# Shaping a nanobody around a phenylalanine on a MutS_I domain

A phenylalanine sits on a strand just past a short glycine-alanine loop, offering its ring to a binding partner. It belongs to our target, a MutS_I domain-containing protein from Desulfonema magnum, and the binder facing it is a 114-residue nanobody. Every structure and every shift in binding described here comes from computation, with nothing measured at the bench.

Target sequence: MLLTVPPFPVKLVTRYNELKQEAPDCVLLMQVGAFMQVMNDDARAVSEITGLKLQMFGDADDPVVLGGFPKSGMDKYVGRLVRAGRSVAIAPPG

Starting nanobody: QVQLQESGGGLVQAGGSLRLSCAASGSISSFAPMGWYRQAPGKQREFVAISWFRQTQYAGSVKGRFTISRDNAKNTVYLQMNSLEPEDTAVYYCNVGDGDDDYWGQGTQVTVSA

Co-folded model of the target and the binder:
């Protein structure tokens, strides 16, 4: 039995991937309300650099890797990423 | 459209406890971040706690003292606040993010007296 994905996360994952194609060399932070989300390889990179805890969802063989933090923490996370040599792109709600 | 209603605020002595509730009028996805923010007079609103899918996060100043929990069947999020300090005095706001929409409650006053 495959795990079903609620419509909301499918739309967000699709949007994230579309935006990532426009900024492939940047860590992409996508805003959802008062919360910043990061996915997949970017989520893993943020976790490695900052200690951000991740969660996984979807197919066990090919999960979506999710990370996130409150928008109020933006300066902390972006600062750490930039000091580690990463470029950051920020996508507003959309 | 979602409306949020906080309750459970009040006056309490330092060291006491309060439990805040925030009920949403509509159905909220379990993937929607639901959380608590607070604002003391003359200060910027600050993050307190969030429940997002299978994860919770806390501001450092409240970690170990506050516990967020979520009842998706009731579209409600709770904040158990223990070992309250005067510095916790603030209006506490419930927040839900849902796609492009960002919903906030009216707030509930928490006052912690020495």

Residues are numbered sequentially along each chain, not by an antibody scheme. At the start, the target's Phe35 touches the nanobody's Pro33, Ile50 and Trp52. Every change is made to the nanobody, and each mutant is compared with the working design, the best one so far.

## 1. True or false: with Pro33→Ile, the nanobody binds less well than the starting design?

True, predicted binding is much weaker. In CDR1, Pro33 rests against the target's Phe35. Isoleucine keeps that contact and adds Val32, while the nanobody's Phe31 loses the target's Phe57. A branched hydrocarbon may be too bulky here, despite the extra packing. Proline stays.

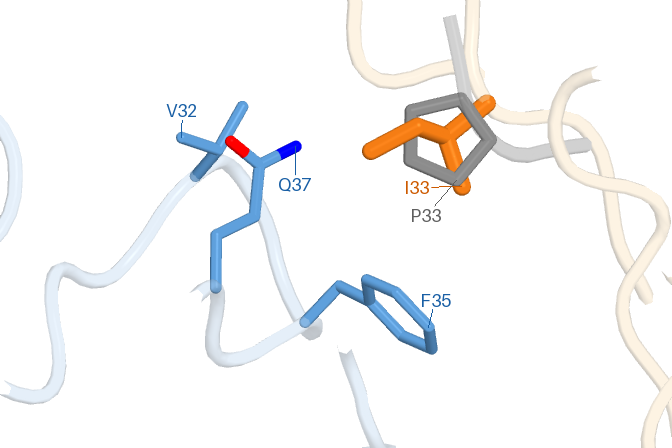
Pro33→Ile near the target's Val32, Phe35 and Gln37, with the old side chain gray, the new one orange and target residues blue. Throughout, dashed lines are the polar contacts of just the one model drawn; the description keeps to bonds found in a majority of the models.

## 2. What does Phe31→Met/Asp102→Thr do to affinity?

Predicted affinity decreases. Phe31, in CDR1, lies against the target's Pro6, Phe8, Pro9 and Phe57, and methionine keeps all but Pro6. In CDR3, threonine touches the target's Gly33 as Asp102 does, but without the charge. Either change could be responsible, and neither is kept.

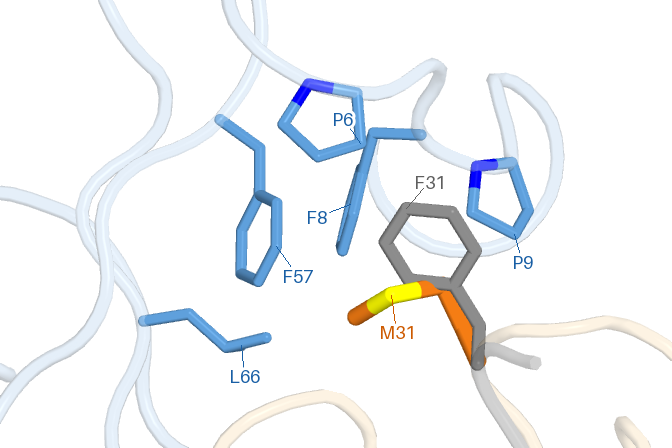
Phe31→Met with the target's Pro6, Phe8, Pro9 and Phe57.

## 3. Would binding suffer with Phe53→Tyr/Gly99→Gln?

No, it is predicted to hold about steady. Tyrosine in CDR2 meets the target's Gln55 and Phe57 just as phenylalanine does. Gly99 in CDR3 only grazes the target, whereas glutamine reaches Leu12 and Arg15 on its helix. Meanwhile, the nanobody's Asp100 stops packing against the target's Gly94. Gains and losses may cancel, and the working design stands.

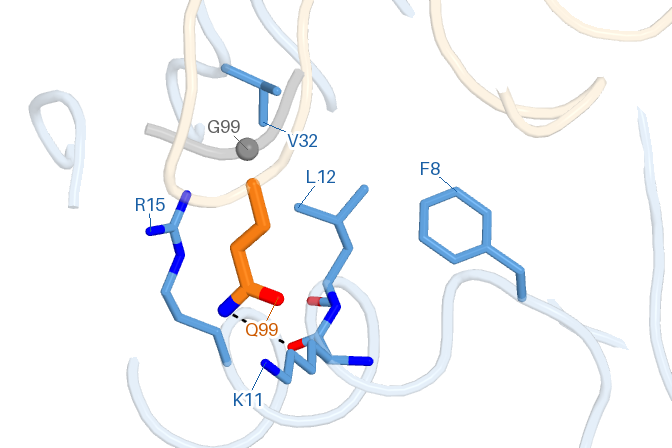
Gly99→Gln with the target's Lys11, Leu12, Arg15 and Val32.

## 4. Would Ala32→Ser be expected to raise or lower binding?

Lower it, most likely. Neither alanine nor serine at this CDR1 position makes a lasting contact with the target, so the contacts offer no explanation. The added hydroxyl might disturb the loop itself. Alanine remains.

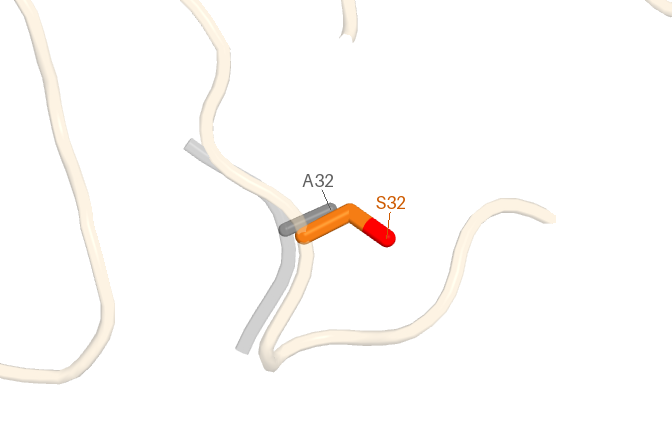
Ala32→Ser, with no target residue close enough to be drawn.

## 5. Does binding get worse or better with Asp102→Leu?

Much worse, the prediction says. Asp102 in CDR3 sits against the target's Gly33, and with leucine there the nanobody cannot be placed on the target with confidence. Perhaps this backbone-rich loop suits a small polar neighbor better than a greasy one. Aspartate stays.

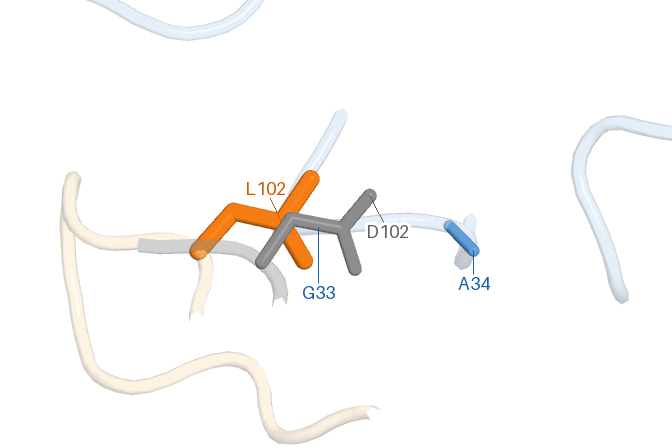
Asp102→Leu beside the target's Gly33 and Ala34.

## 6. True or false: Phe31→Val/Gly99→Val leaves the nanobody binding less well?

False, it is predicted to bind better. Val31 keeps only the target's Phe57 from the old ring's contacts, but its CDR1 neighbors Ser29 and Ala32 now reach the target's Phe8.

Where Gly99 hardly touched anything, Val99 packs against the helix at Lys11, Leu12 and Arg15, and its backbone hydrogen-bonds to that of the target's Gly94. Valine plausibly suits the leucine and the hydrocarbon stems of the two basic residues. The credit cannot be divided, and both changes enter the working design.

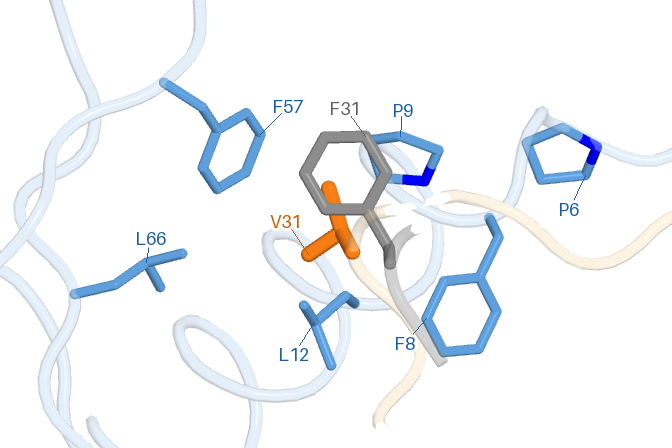
Phe31→Val with the target's Pro6, Phe8, Pro9 and Phe57.

## 7. How does Asp100→Gly affect affinity?

Computed affinity falls sharply. In the new working design, Asp100 in CDR3 forms salt bridges with the target's Lys11 and Arg15. Glycine loses both and merely brushes Gly94. Backbone hydrogen bonds from the nanobody's Asp98 and Val99 also vanish, so the cost may combine lost charge with a looser loop. Aspartate is retained.

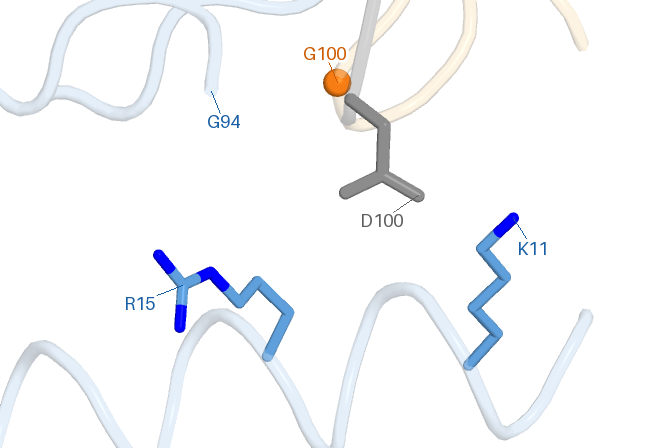
Asp100→Gly with the target's Lys11, Arg15 and Gly94.

## 8. If Pro33→Gln were made, would binding suffer?

Yes, predicted binding suffers badly. Glutamine keeps proline's current packing against the target's Val32 and Phe35, and adds hydrogen bonds to the Val32 backbone and to Gln37. Yet the nanobody's Ser29, Val31 and Ala32 lose their hold on the target's Phe8 and Phe57. The long side chain may fit poorly despite its new bonds, and it is dropped.

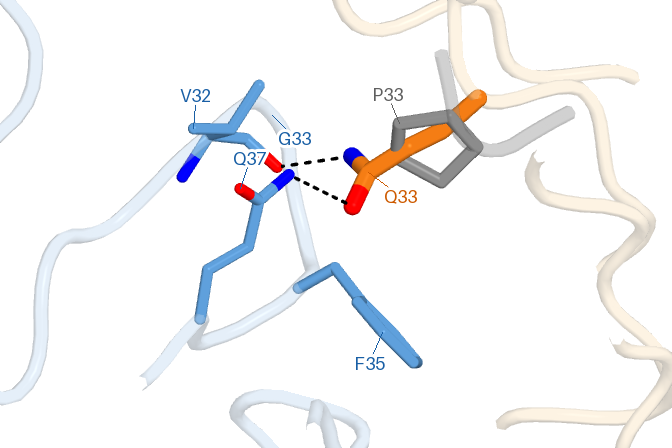
Pro33→Gln among the target's Val32, Gly33, Phe35 and Gln37.

## 9. Should Pro33→Asn raise or lower binding relative to the working design?

Raise it, according to the prediction. Asparagine trades proline's packing on the target's Val32 for a hydrogen bond to that residue's backbone, and still touches Phe35. The nanobody's Arg54 gains a hydrogen bond to the target's Met56 backbone and a contact with Phe57.

The same CDR1 contacts disappear as with glutamine, so their loss alone cannot explain that mutant's result. The likelier difference is length: asparagine, one carbon shorter, may reach the backbone without crowding. Asn33 is carried forward.

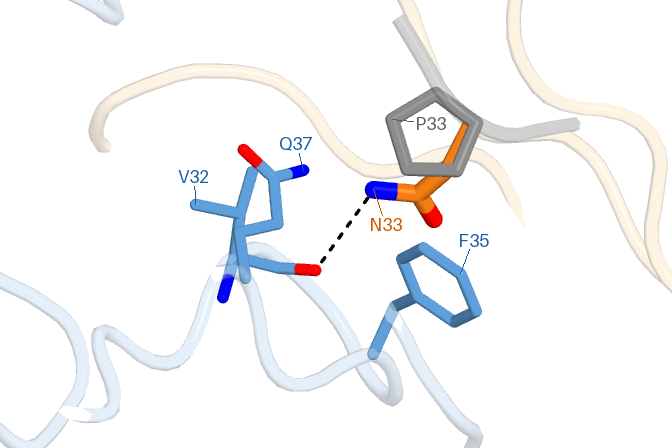
Pro33→Asn with the target's Val32, Phe35 and Gln37.

## 10. Is binding worse or better with Gln55→Asn/Asn95→Leu?

Far worse in the model, which yields no reliable arrangement of the complex. The nanobody's Gln55, in CDR2, normally hydrogen-bonds to the target's Lys53 backbone and lies against the target's own Gln55. Asn95, at the base of CDR3, only skims the target's Ala34. A shorter amide might fall short of its partner, or leucine might unsettle CDR3. Both changes are discarded.

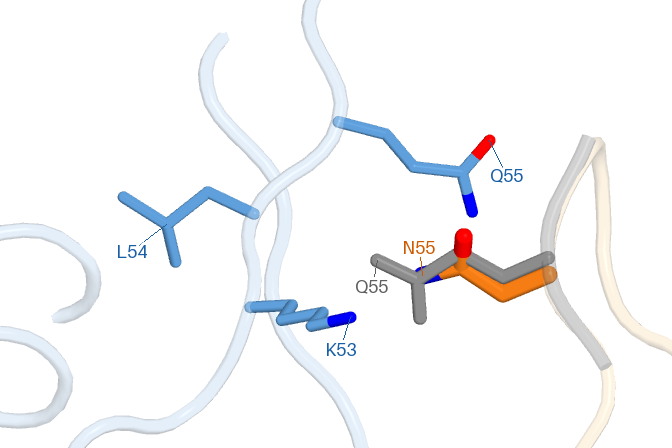
The nanobody's Gln55→Asn beside the target's Lys53, Leu54 and Gln55.

## 11. True or false: with Phe53→Leu, the nanobody no longer binds as well?

False, modelled binding improves. Phe53 in CDR2 now touches the target's Pro9, Phe57 and Leu66, and leucine keeps the first two. Elsewhere, the nanobody's Trp52 gains the target's Leu12, Gln57 gains Phe35, and Asp98 forms a salt bridge with Lys11. A smaller hydrophobic side chain may let the surfaces settle closer together. Leu53 joins the working design.

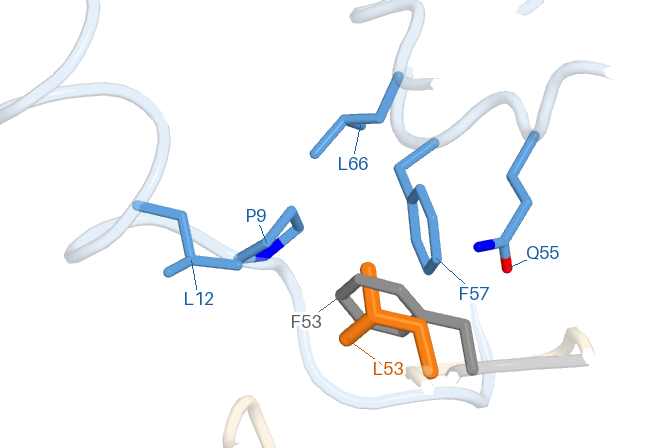
Phe53→Leu with the target's Pro9, Leu12, Phe57 and Leu66.

## 12. What effect does Asp100→Glu have on affinity?

There is no discernible effect on predicted affinity. Aspartate pairs with the target's Arg15, while the longer glutamate finds no stable partner. That salt bridge therefore seems dispensable here. Given the glycine result, what counts may be a negative charge near the basic helix, or simply a less flexible CDR3. Asp100 stays.

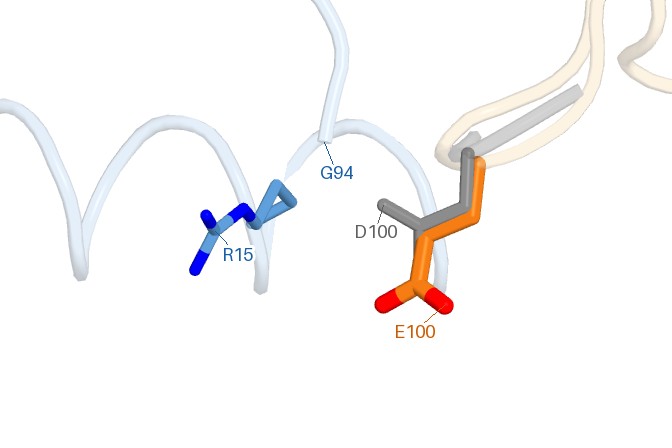
Asp100→Glu with the target's Arg15 and Gly94.

## 13. Would Leu53→Val/Gln55→Trp hurt binding?

Yes, a large loss is predicted. Valine keeps the target's Phe57 but no longer reaches Pro9. Tryptophan spreads over the target's Phe35, Gln55 and Gly68, giving up glutamine's hydrogen bond to the Lys53 backbone. The three contacts that arrived with Leu53 also go. Either change could be to blame, and neither is adopted.

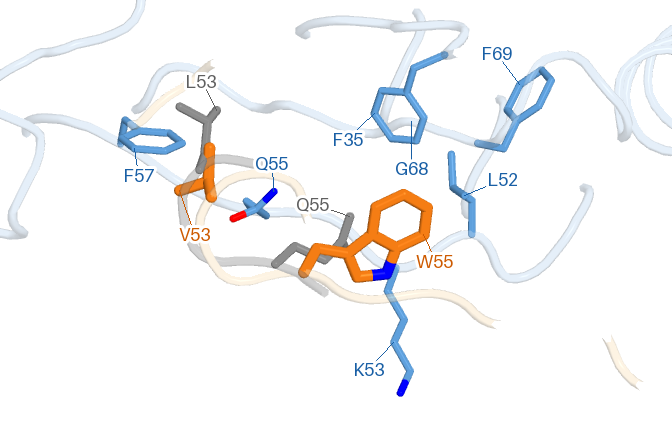
Leu53→Val/Gln55→Trp with the target's Phe35, Lys53, Gln55, Phe57 and Gly68.

## 14. Is Asn95→Tyr likely to raise or lower binding?

Lower it considerably, by the model's estimate. Asparagine scarcely meets the target's Ala34, whereas tyrosine presses on Gly33 and hydrogen-bonds to the Ala34 backbone. The nanobody shifts, and its framework residues Tyr37 and Phe47 lose their packing on the target's Ala34 and Pro70. The ring probably needs more room than this spot offers. Asparagine remains.

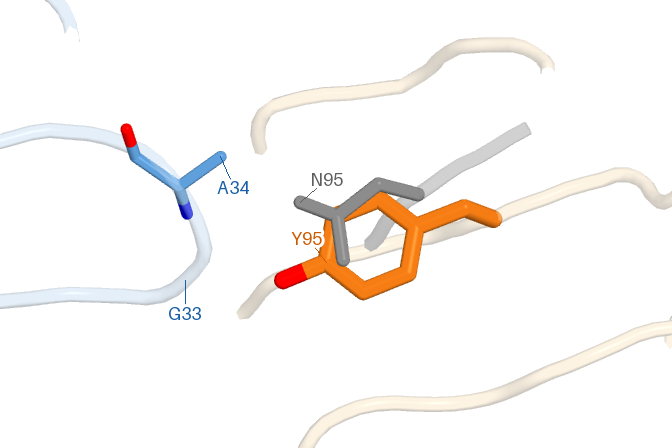
Asn95→Tyr beside the target's Gly33 and Ala34.

## 15. Does Ser29→Ile make binding worse or better?

Worse, most likely. Serine and isoleucine alike only graze the target's Lys11 from CDR1. The nanobody's Leu53 picks up the target's Gln55, but the salt bridge from Asp98 to Lys11 disappears. Hydrophobic bulk beside the lysine may disturb that pairing. Serine stays.

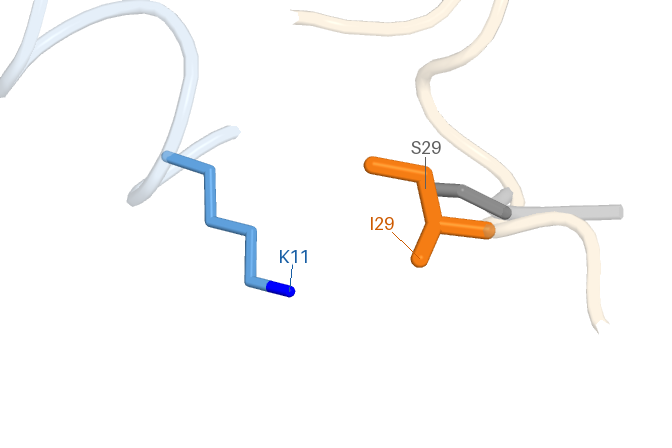
Ser29→Ile near the target's Lys11.

## 16. True or false: with Asn33→Pro, the nanobody binds less well than the working design?

True, computed binding drops steeply. The original proline packs against the target's Val32 and Phe35 but cannot donate asparagine's hydrogen bond. The nanobody's Val31 and Trp52 lose the target's Leu12, and Leu53 loses Pro9, which a few new contacts evidently do not offset. This suggests that Asn33 helps seat the surrounding interface, and it is kept.

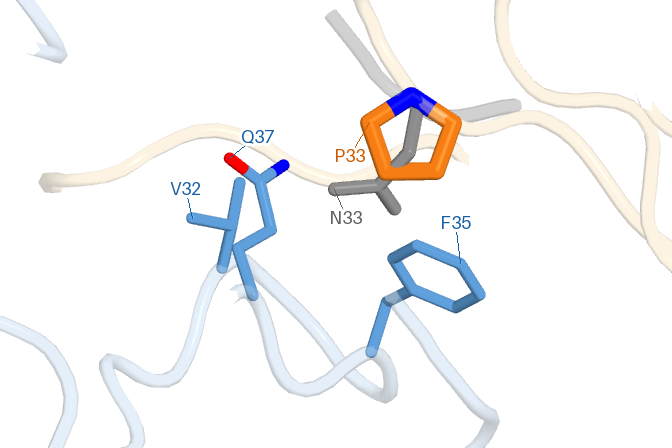
Asn33→Pro with the target's Val32, Phe35 and Gln37.

## What this target wants from a binder

The best design overall carries Phe31→Val/Pro33→Asn/Phe53→Leu/Gly99→Val. It has a confidently modelled interface and is predicted to bind far better than the start.

Final nanobody: QVQLQESGGGLVQAGGSLRLSCAASGSISSVANMGWYRQAPGKQREFVAISWLRQTQYAGSVKGRFTISRDNAKNTVYLQMNSLEPEDTAVYYCNVGDVDDDYWGQGTQVTVSA

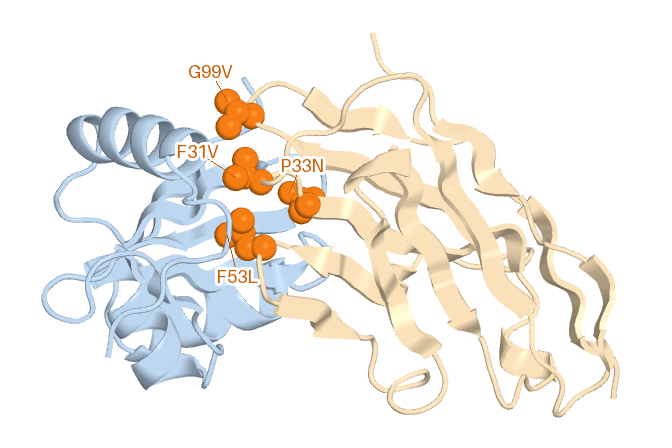
The final complex, with the target pale blue, the nanobody pale orange and the side chains that differ from the start as orange spheres.

The predictions favor a short amide at nanobody position 33, bonding to the target's Val32 backbone beside Phe35. Around it, Ile50 and Trp52 also cover Phe35, while framework Tyr37 and Phe47 meet the target's Ala34 and Pro70, though none of these four was varied. In CDR2, Arg54, Gln55 and Gln57 supply hydrogen bonds to the target's backbone.

Modest hydrophobic side chains are favored nearby: leucine at 53 against the target's Pro9 and Phe57, and the jointly introduced valines at 31 and 99 against Pro9, Leu12 and the neighboring helix surface. The target's Lys11 and Arg15 suit acidic partners, with aspartate at 98 and either acid at 100.

The predictions argue against isoleucine, glutamine or proline at 33, glycine at 100, serine at 32 and isoleucine at 29. They also disfavor tyrosine at 95 and leucine at 102, both facing the target's Gly33–Ala34 loop. Both mutants that replace the nanobody's Gln55 fare badly, though each carries a second change. On this surface, a side chain that fits its space tends to do better than one that simply touches more.